# A minibinder for a Caudoviricetes DUF4376 domain-containing protein

The target is a DUF4376 domain-containing protein from Caudoviricetes.

Target sequence: MIYDSLPIQDKELIMQGFNKMQPNNQDALISAIARKQGITLWQVKPEDILKYHKELKTAMMDEFADVYIKLGFKSVNGHRYRLNENDQINFLGKKDWLRDHPEATEVPWKTEDVGYIVHTREDWLVVQAEAYTHKETQLFKYNEKVTAIHNATTHEDLVAVSWTGEAPNK

Starting binder sequence: MDILDEIEARADKLPPNATREEIRAVVEEVMREHYGPDLDEDQKEATEDVVDVVKLQHRLKALKEFLDQ

Modelled complex:
């Protein structure tokens, strides 16, 4: 995870917000922002610090969405399906292939609980629709979190943005 | 219940000072319920990624509750 590789001042910014950071870590954060932007320390504005907090939170939400997409979903058929990047490509490719091959009546496909099984064409198309729905659900949640980050006006608002099963009030 | 909802629900019941190992135990239990008792390499990698997310969310929630007192 990106968080684990961050310096301590970035971790404190994410977890506590700028005003609650230790003073030496506030100074380290301002110095890092100044270096990244090619400006002097006194040119770092409160708006620059808030923007950096937004950038870190957005990167975290993007990473969380990716983790939950790739974890996959449980179908109504009772089997579980992986949805990593290659799986996503293969789902789309097989769907396109089936459209051009009406003679195809069976689709072998790997499940995560029992290995490869043979689906009917019709049953597999349900799984493909569920894969799309799973991904779309995580992307809508991601968009909701990014919208909250964009609209935040305080570091406290940004700290409050979290990836949960239900959206927090605020 | 979806696997993600179940992981989050069980993790929410852990104390605020839960260790990474305690969080992993919860995530692994749910993973084995859905994938089978012997997780393969890809499932173990996914488990560690989910543990990282859940640990960060758990710490954030615990700190927020402490500060709101």
């Amino acid at each position: 995870m990106i968080y684990d590789s961050l310096p301590i001042q970035d971790k404190e910014l994410i977890m506590q917000g700028f005003n609650k950071m230790q003073p030496n870590n506030q100074d380290a954060l301002i110095s890092a922002i100044a270096r990244k932007q090619g400006i002097t320390l006194w040119q770092v504005k409160p708006e620059d610090i808030l923007k950096y907090h937004k950038e870190l939170k957005t990167a975290m939400m993007d990473e969380f969405a990716d983790v939950y997409i790739k974890l996959g979903f449980k179908s109504v058929n009772g089997h579980r399906y992986r949805l990593n990047e290659n799986d996503q490509i293969n789902f789309l490719g097989k769907k396109d292939w089936l459209r051009d091959h009406p003679e195809a009546t069976e689709v072998p496909w790997k499940t995560e609980d029992v290995g490869y099984i043979v689906h009917t064409r019709e049953d597999w198309l349900v799984v493909q629709a569920e894969a799309y729905t799973h991904k779309e659900t995580q992307l809508f949640k991601y968009n909701e979190k990014v919208t909250a980050i964009h609209n935040a006006t305080t570091h406290e608002d940004l700290v409050a943005v979290s990836w949960t099963g239900e959206a927090p009030n605020k | 219940m979806d696997i993600l909802d179940e992981i989050e629900a069980r993790a929410d019941k852990l104390p605020p000072n839960a260790t990474r190992e305690e969080i992993r135990a919860v995530v692994e239990e749910v993973m084995r319920e859905h994938y089978g008792p012997d997780l393969d390499e890809d499932q173990k990698e996914a488990t560690e990624d989910v543990v990282d997310v859940v640990k960060l969310q758990h710490r954030l929630k615990a700190l927020k509750e402490f500060l709101d007192q």

All structures and binding effects here are model predictions, and experiments might show something different.

## The binder's first and third helices

The first mutant carries Q57M in the binder's third helix. The starting design, which is the incumbent, has no reliable placement on the target, so Q57 has no assignable partners. The mutation is predicted to impair binding. Exchanging the polar amide for a flexible, nonpolar side chain leaves the placement uncertain.

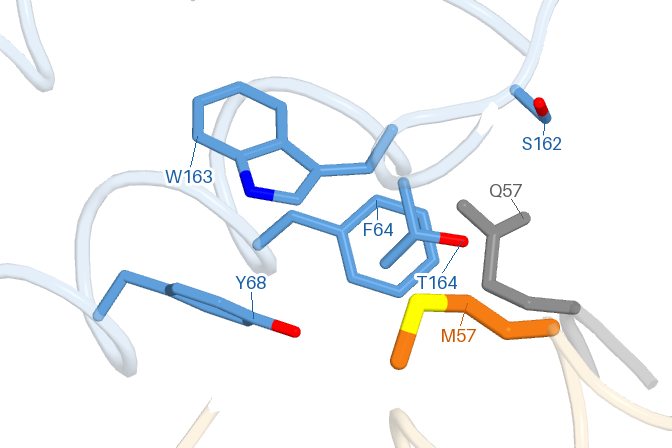
Q57M with target F64, Y68, S162, W163 and T164, showing the old side chain in gray, the new one in orange and target residues in blue. Only one of the repeated predictions is pictured each time, with dashes for its possible hydrogen bonds; the discussion ignores those that don't recur across predictions.

L4M replaces a branched side chain in the first helix, its contacts likewise unknown, with an unbranched one. This mutant is expected to be a weaker binder than the incumbent. It has no dependable pose from which to read a cause.

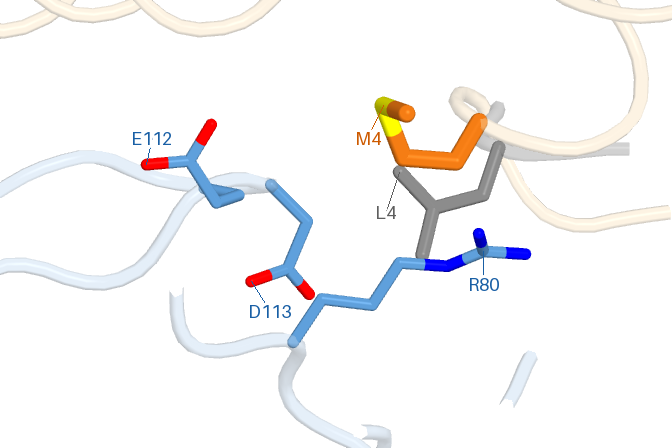
L4M with target R80, E112 and D113, the old binder overlaid on the new pose.

I3E/A46G puts a charge in the first helix and removes a methyl group from the third, at positions without established partners. The predicted effect is negative. Docking stays unresolved, and although glycine tends to destabilize helices, either mutation could be responsible.

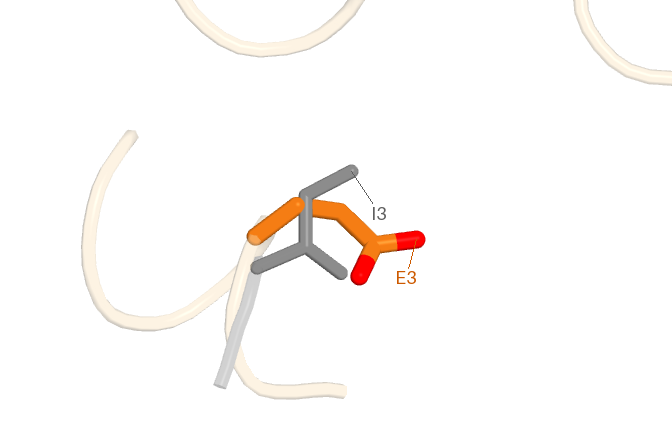
I3E, with the old binder overlaid on the new pose and no target residue near enough to draw.

In L56S/R59M, the third helix trades a leucine for a small polar residue and an arginine for an uncharged one. The pair is predicted to impair binding. Neither mutant nor incumbent offers trustworthy contacts to explain why.

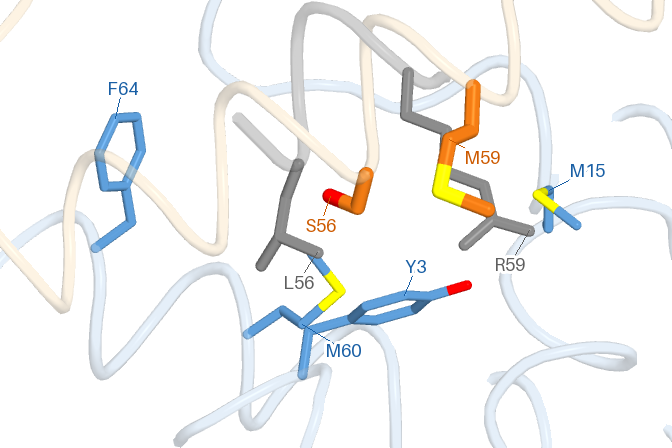
L56S/R59M with target Y3, M15, M60 and F64.

Q57W/L60F sets aromatic rings about a turn apart on the third helix. A weaker binder is expected. Such rings can bury a broad surface, but these do not settle the binder into a defined position.

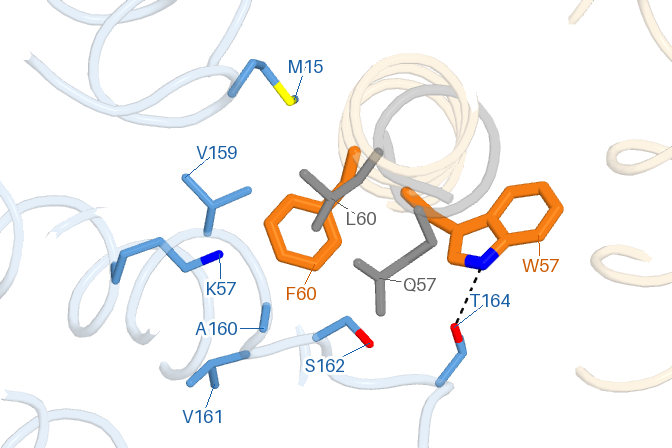
Q57W/L60F with target M15, K57, V159, A160, V161, S162 and T164.

D2P/L56H combines a proline in the binder's N-terminal loop with a more polar replacement for a third-helix leucine. Its predicted effect on binding is negative. The pose is still uncertain, and the two contributions cannot be separated.

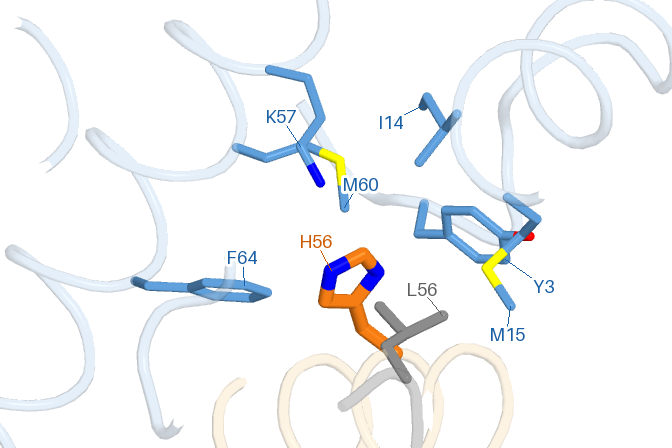
L56H with target Y3, I14, M15, K57, M60 and F64.

Farther along the third helix, L60K/L63F makes one leucine cationic and another aromatic. The mutant is expected to bind more weakly than the incumbent. Without a credible arrangement of the two chains, the reason stays open.

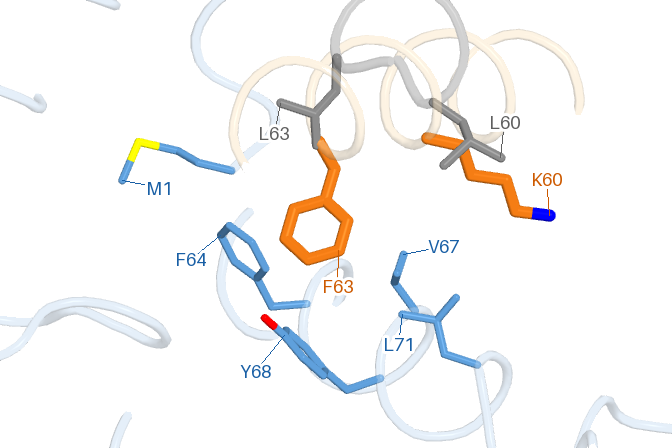
L60K/L63F with target M1, F64, V67, Y68 and L71, the old binder overlaid on the new pose.

I3V shortens the first-helix isoleucine by one carbon while keeping its branching. This is predicted to impair binding, and no reliable contacts emerge to account for the loss.

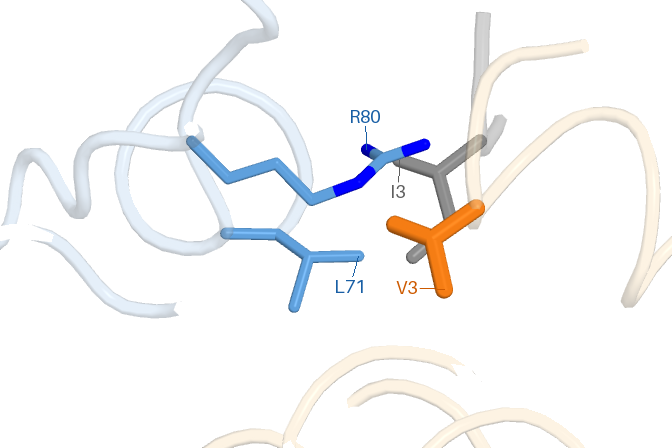
I3V with target L71 and R80.

L56N swaps the third-helix leucine for an amide of similar size. The predicted effect is negative, with the placement again unresolved. Serine, histidine and asparagine all appear here in unfavorable mutants, which suggests a preference for a nonpolar side chain, though only asparagine is tested alone.

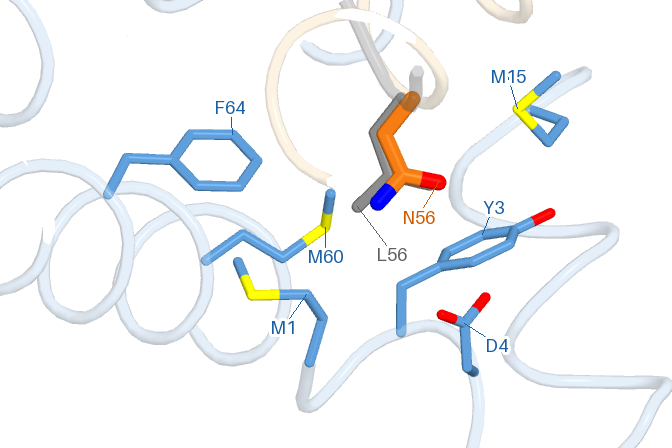
L56N with target M1, Y3, D4, M15, M60 and F64.

I3W gives binder position 3 a bulky indole. This mutant is expected to be a weaker binder, and it too lacks a well-defined pose. Neither shrinking nor enlarging the isoleucine helps, and the starting design remains the incumbent.

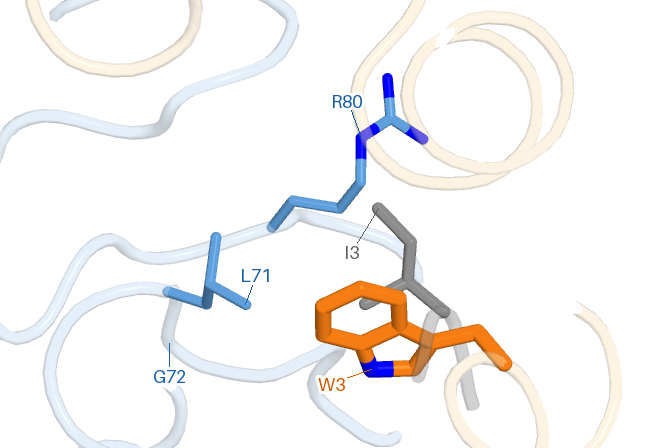
I3W with target L71, G72 and R80.

## The middle of the third helix

D52Y/Q57E replaces an acid with an aromatic residue and introduces another acid five positions along. Neither original residue has contacts that can be trusted. The pair is predicted to improve binding greatly, and this mutant becomes the incumbent.

The binder now has a defined pose. Its Y52 lies against target M1, Y3, D4, E63 and F64, and hydrogen bonds to target E63 and the backbone of target I2 and Y3. Binder E57 rests against target F64, S162 and W163, with hydrogen bonds to the backbone of target W163 and T164 and to the T164 side chain.

The two residues plausibly anchor the helix on either side of target F64. Tyrosine offers a ring to bury and a hydroxyl to orient it, while a carboxylate is well suited to backbone NH groups and a threonine hydroxyl. Since the mutations arrive together, the credit belongs to the pair.

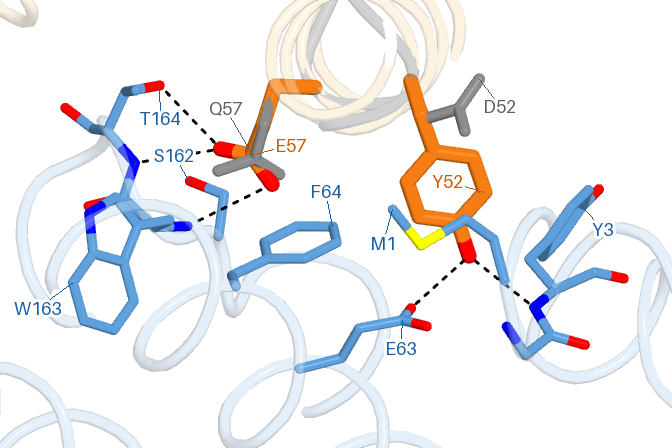
D52Y/Q57E with target M1, I2, Y3, E63, F64, S162, W163 and T164.

## The surfaces around target M15, L71 and E112

R59K changes a third-helix arginine that leans on target M15, keeping its positive charge. The mutant is expected to be a stronger binder, and K59 is carried forward. Lysine touches the same methionine, so the contacts do not explain the gain. Its slimmer tip may simply be easier to accommodate.

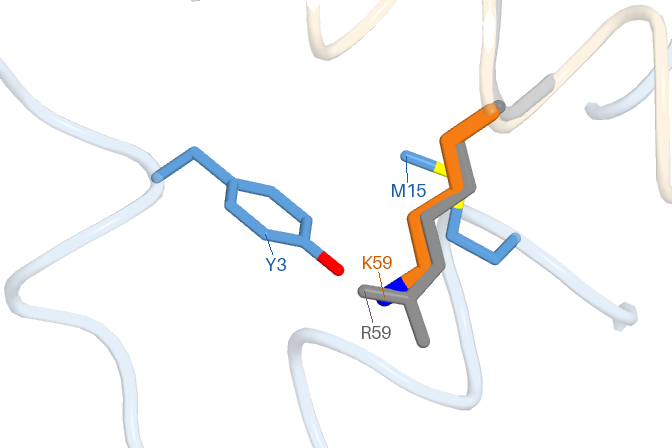
R59K with target Y3 and M15.

V50M/K59L lengthens the binder valine that meets target L71 and makes the residue beside target M15 nonpolar. The predicted effect is negative, so the incumbent stands.

Both new side chains keep their predecessors' partners, but contacts shift elsewhere. Binder D2 reaches target K74 and forms a salt bridge with target R80, while binder Y35 replaces binder Q43 in hydrogen bonding to target E112. Binder D40 moves away from the like charge of that glutamate, and binder M31 loses touch with target L71. The longer methionine may disturb the fit around target L71, although the leucine could also be at fault. A new salt bridge evidently does not guarantee a net gain.

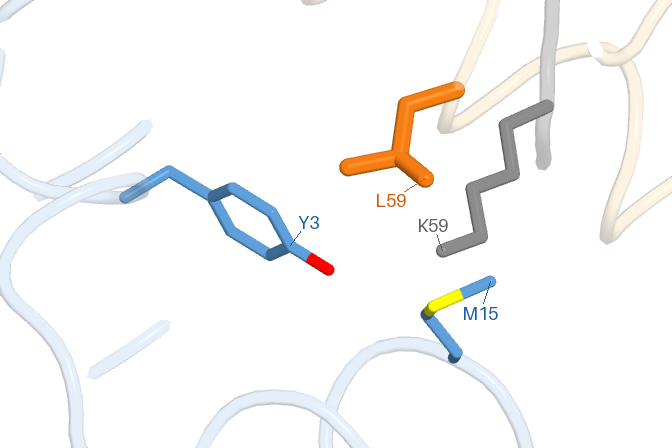
K59L with target Y3 and M15.

Y35N alters the second helix, where the tyrosine contacts target R80 and E112 and hydrogen bonds to the backbone of target L71. The mutation is predicted to improve binding, and it joins the incumbent. Asparagine retains only the contact with target E112, so its own interactions do not account for the benefit. One possibility is that the large ring crowds this region and a smaller residue lets its neighbors sit more comfortably.

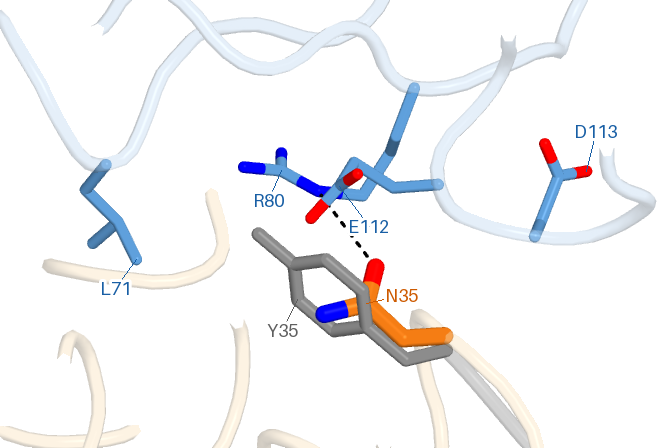
Y35N with target L71, R80, E112 and D113.

## The target's N-terminus and the helix bearing F64

D49A/K59R trims a third-helix aspartate lying against target M1 and V67, and restores arginine beside target M15. Predicted binding is essentially unchanged, and the incumbent is kept. Binder A49 touches target V67 but no longer M1, while binder R59 still meets target M15. Because lysine was previously favored over arginine, alanine might be offsetting a loss at position 59, but D49A is not tested alone.

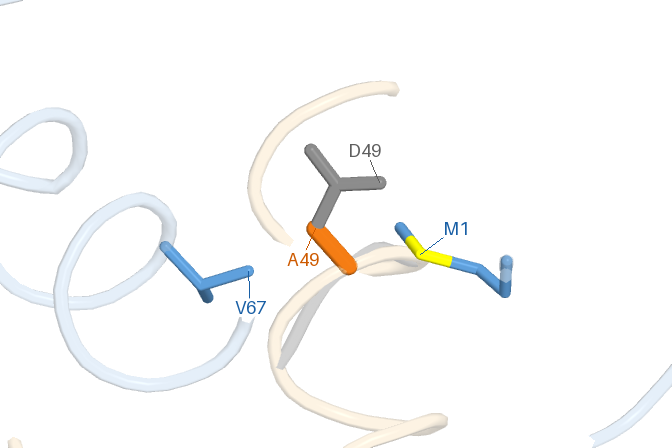
D49A with target M1 and V67.

V53W enlarges a third-helix valine that sits against the hydrophobic patch of target F64, V67 and Y68. A much weaker binder is expected, and the valine stays. Tryptophan reaches target F64 and Y68 but loses V67. A neighbor also suffers: binder Y52 parts from target E63 and F64 and gives up its hydrogen bond to E63. The indole probably needs more room than the two helices allow, prying the adjacent tyrosine partly out of its site.

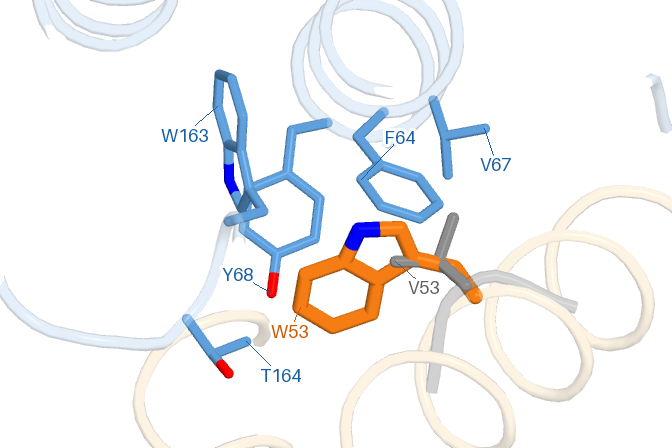
V53W with target F64, V67, Y68, W163 and T164.

Y52D returns binder position 52 to its starting residue. In the incumbent, the tyrosine spans target M1, Y3, D4, E63 and F64, hydrogen bonding to E63 and the target's N-terminal backbone. The reversal is predicted to impair binding and is not retained.

Aspartate keeps the contact with target M1, makes none of those hydrogen bonds and brings its negative charge close to target D4. Binder R20 loses its salt bridge to target D4, and target M1 now touches binder V53 instead of binder D49. This mutant shows that Y52 contributes in its own right, probably by filling the site and bonding to its polar groups without repelling the nearby acid.

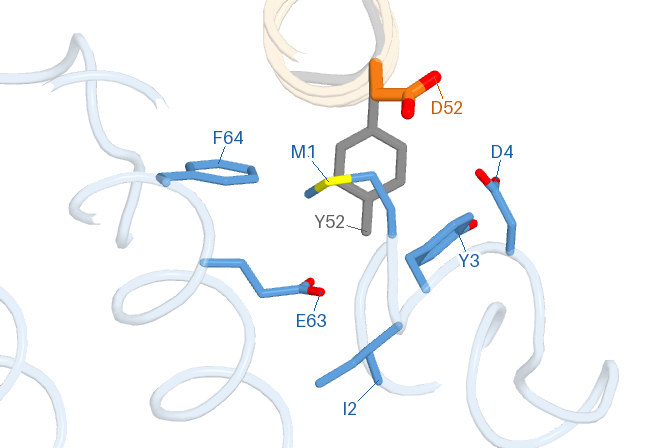
Y52D with target M1, I2, Y3, D4, E63 and F64.

## The polar contact at target R82

D42Q neutralizes an aspartate near the start of the third helix that forms a salt bridge with target R82. The predicted effect is about neutral, and the incumbent keeps D42. Glutamine hydrogen bonds to the same arginine, which suggests that a neutral polar partner can serve about as well as a charged one here.

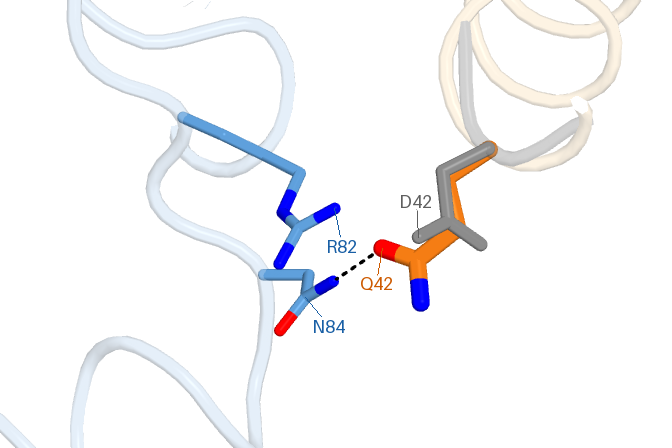
D42Q with target R82 and N84.

## The interface as a whole

The best design overall carries Y35N/D52Y/Q57E/R59K. It is expected to be a far stronger binder than the starting design, and its interface is predicted with confidence.

Final binder sequence: MDILDEIEARADKLPPNATREEIRAVVEEVMREHNGPDLDEDQKEATEDVVYVVKLEHKLKALKEFLDQ

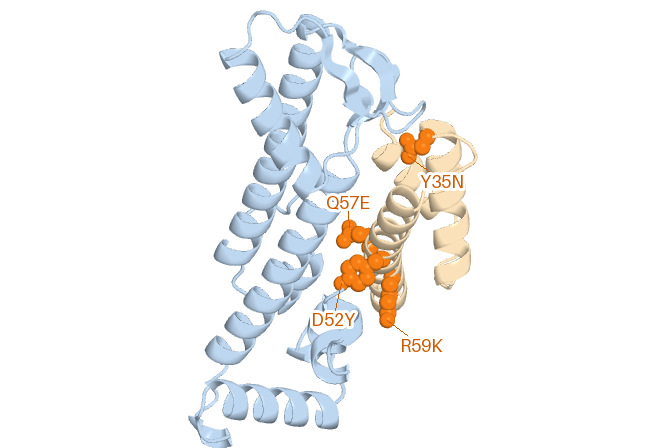
The whole final complex, with the target in pale blue, the binder in pale orange and the side chains of Y35N/D52Y/Q57E/R59K as orange spheres.

The predictions favor a binder whose third helix crosses target F64 with a hydrogen-bonding anchor on each side. At binder position 52, that means a tyrosine linking the target's N-terminal backbone to target E63. At position 57, it means a glutamate engaging target W163 and T164, although its separate contribution is untested.

Aliphatic residues supply the packing around these anchors. Binder V53 fits against target F64, V67 and Y68, and binder L56, L60 and L63 gather around target M15, where lysine is preferred to arginine at binder position 59. Binder L4, M31 and V50 cover target L71.

Among the polar contacts, the predictions favor asparagine over tyrosine at binder position 35 and accept either aspartate or glutamine opposite target R82. The modelled complex also has salt bridges from binder R20 to target D4 and from binder D40 to target K110, though neither binder residue is mutated.

The clearest things to avoid are a bulky ring at binder position 53 and an aspartate at position 52. More tentatively, the predictions disfavor polar replacements for binder L56 and the substitutions tried at binder I3 and L4. Overall, they favor compact nonpolar side chains against the target's hydrophobic patch, leaving room for the anchors to reach its backbone.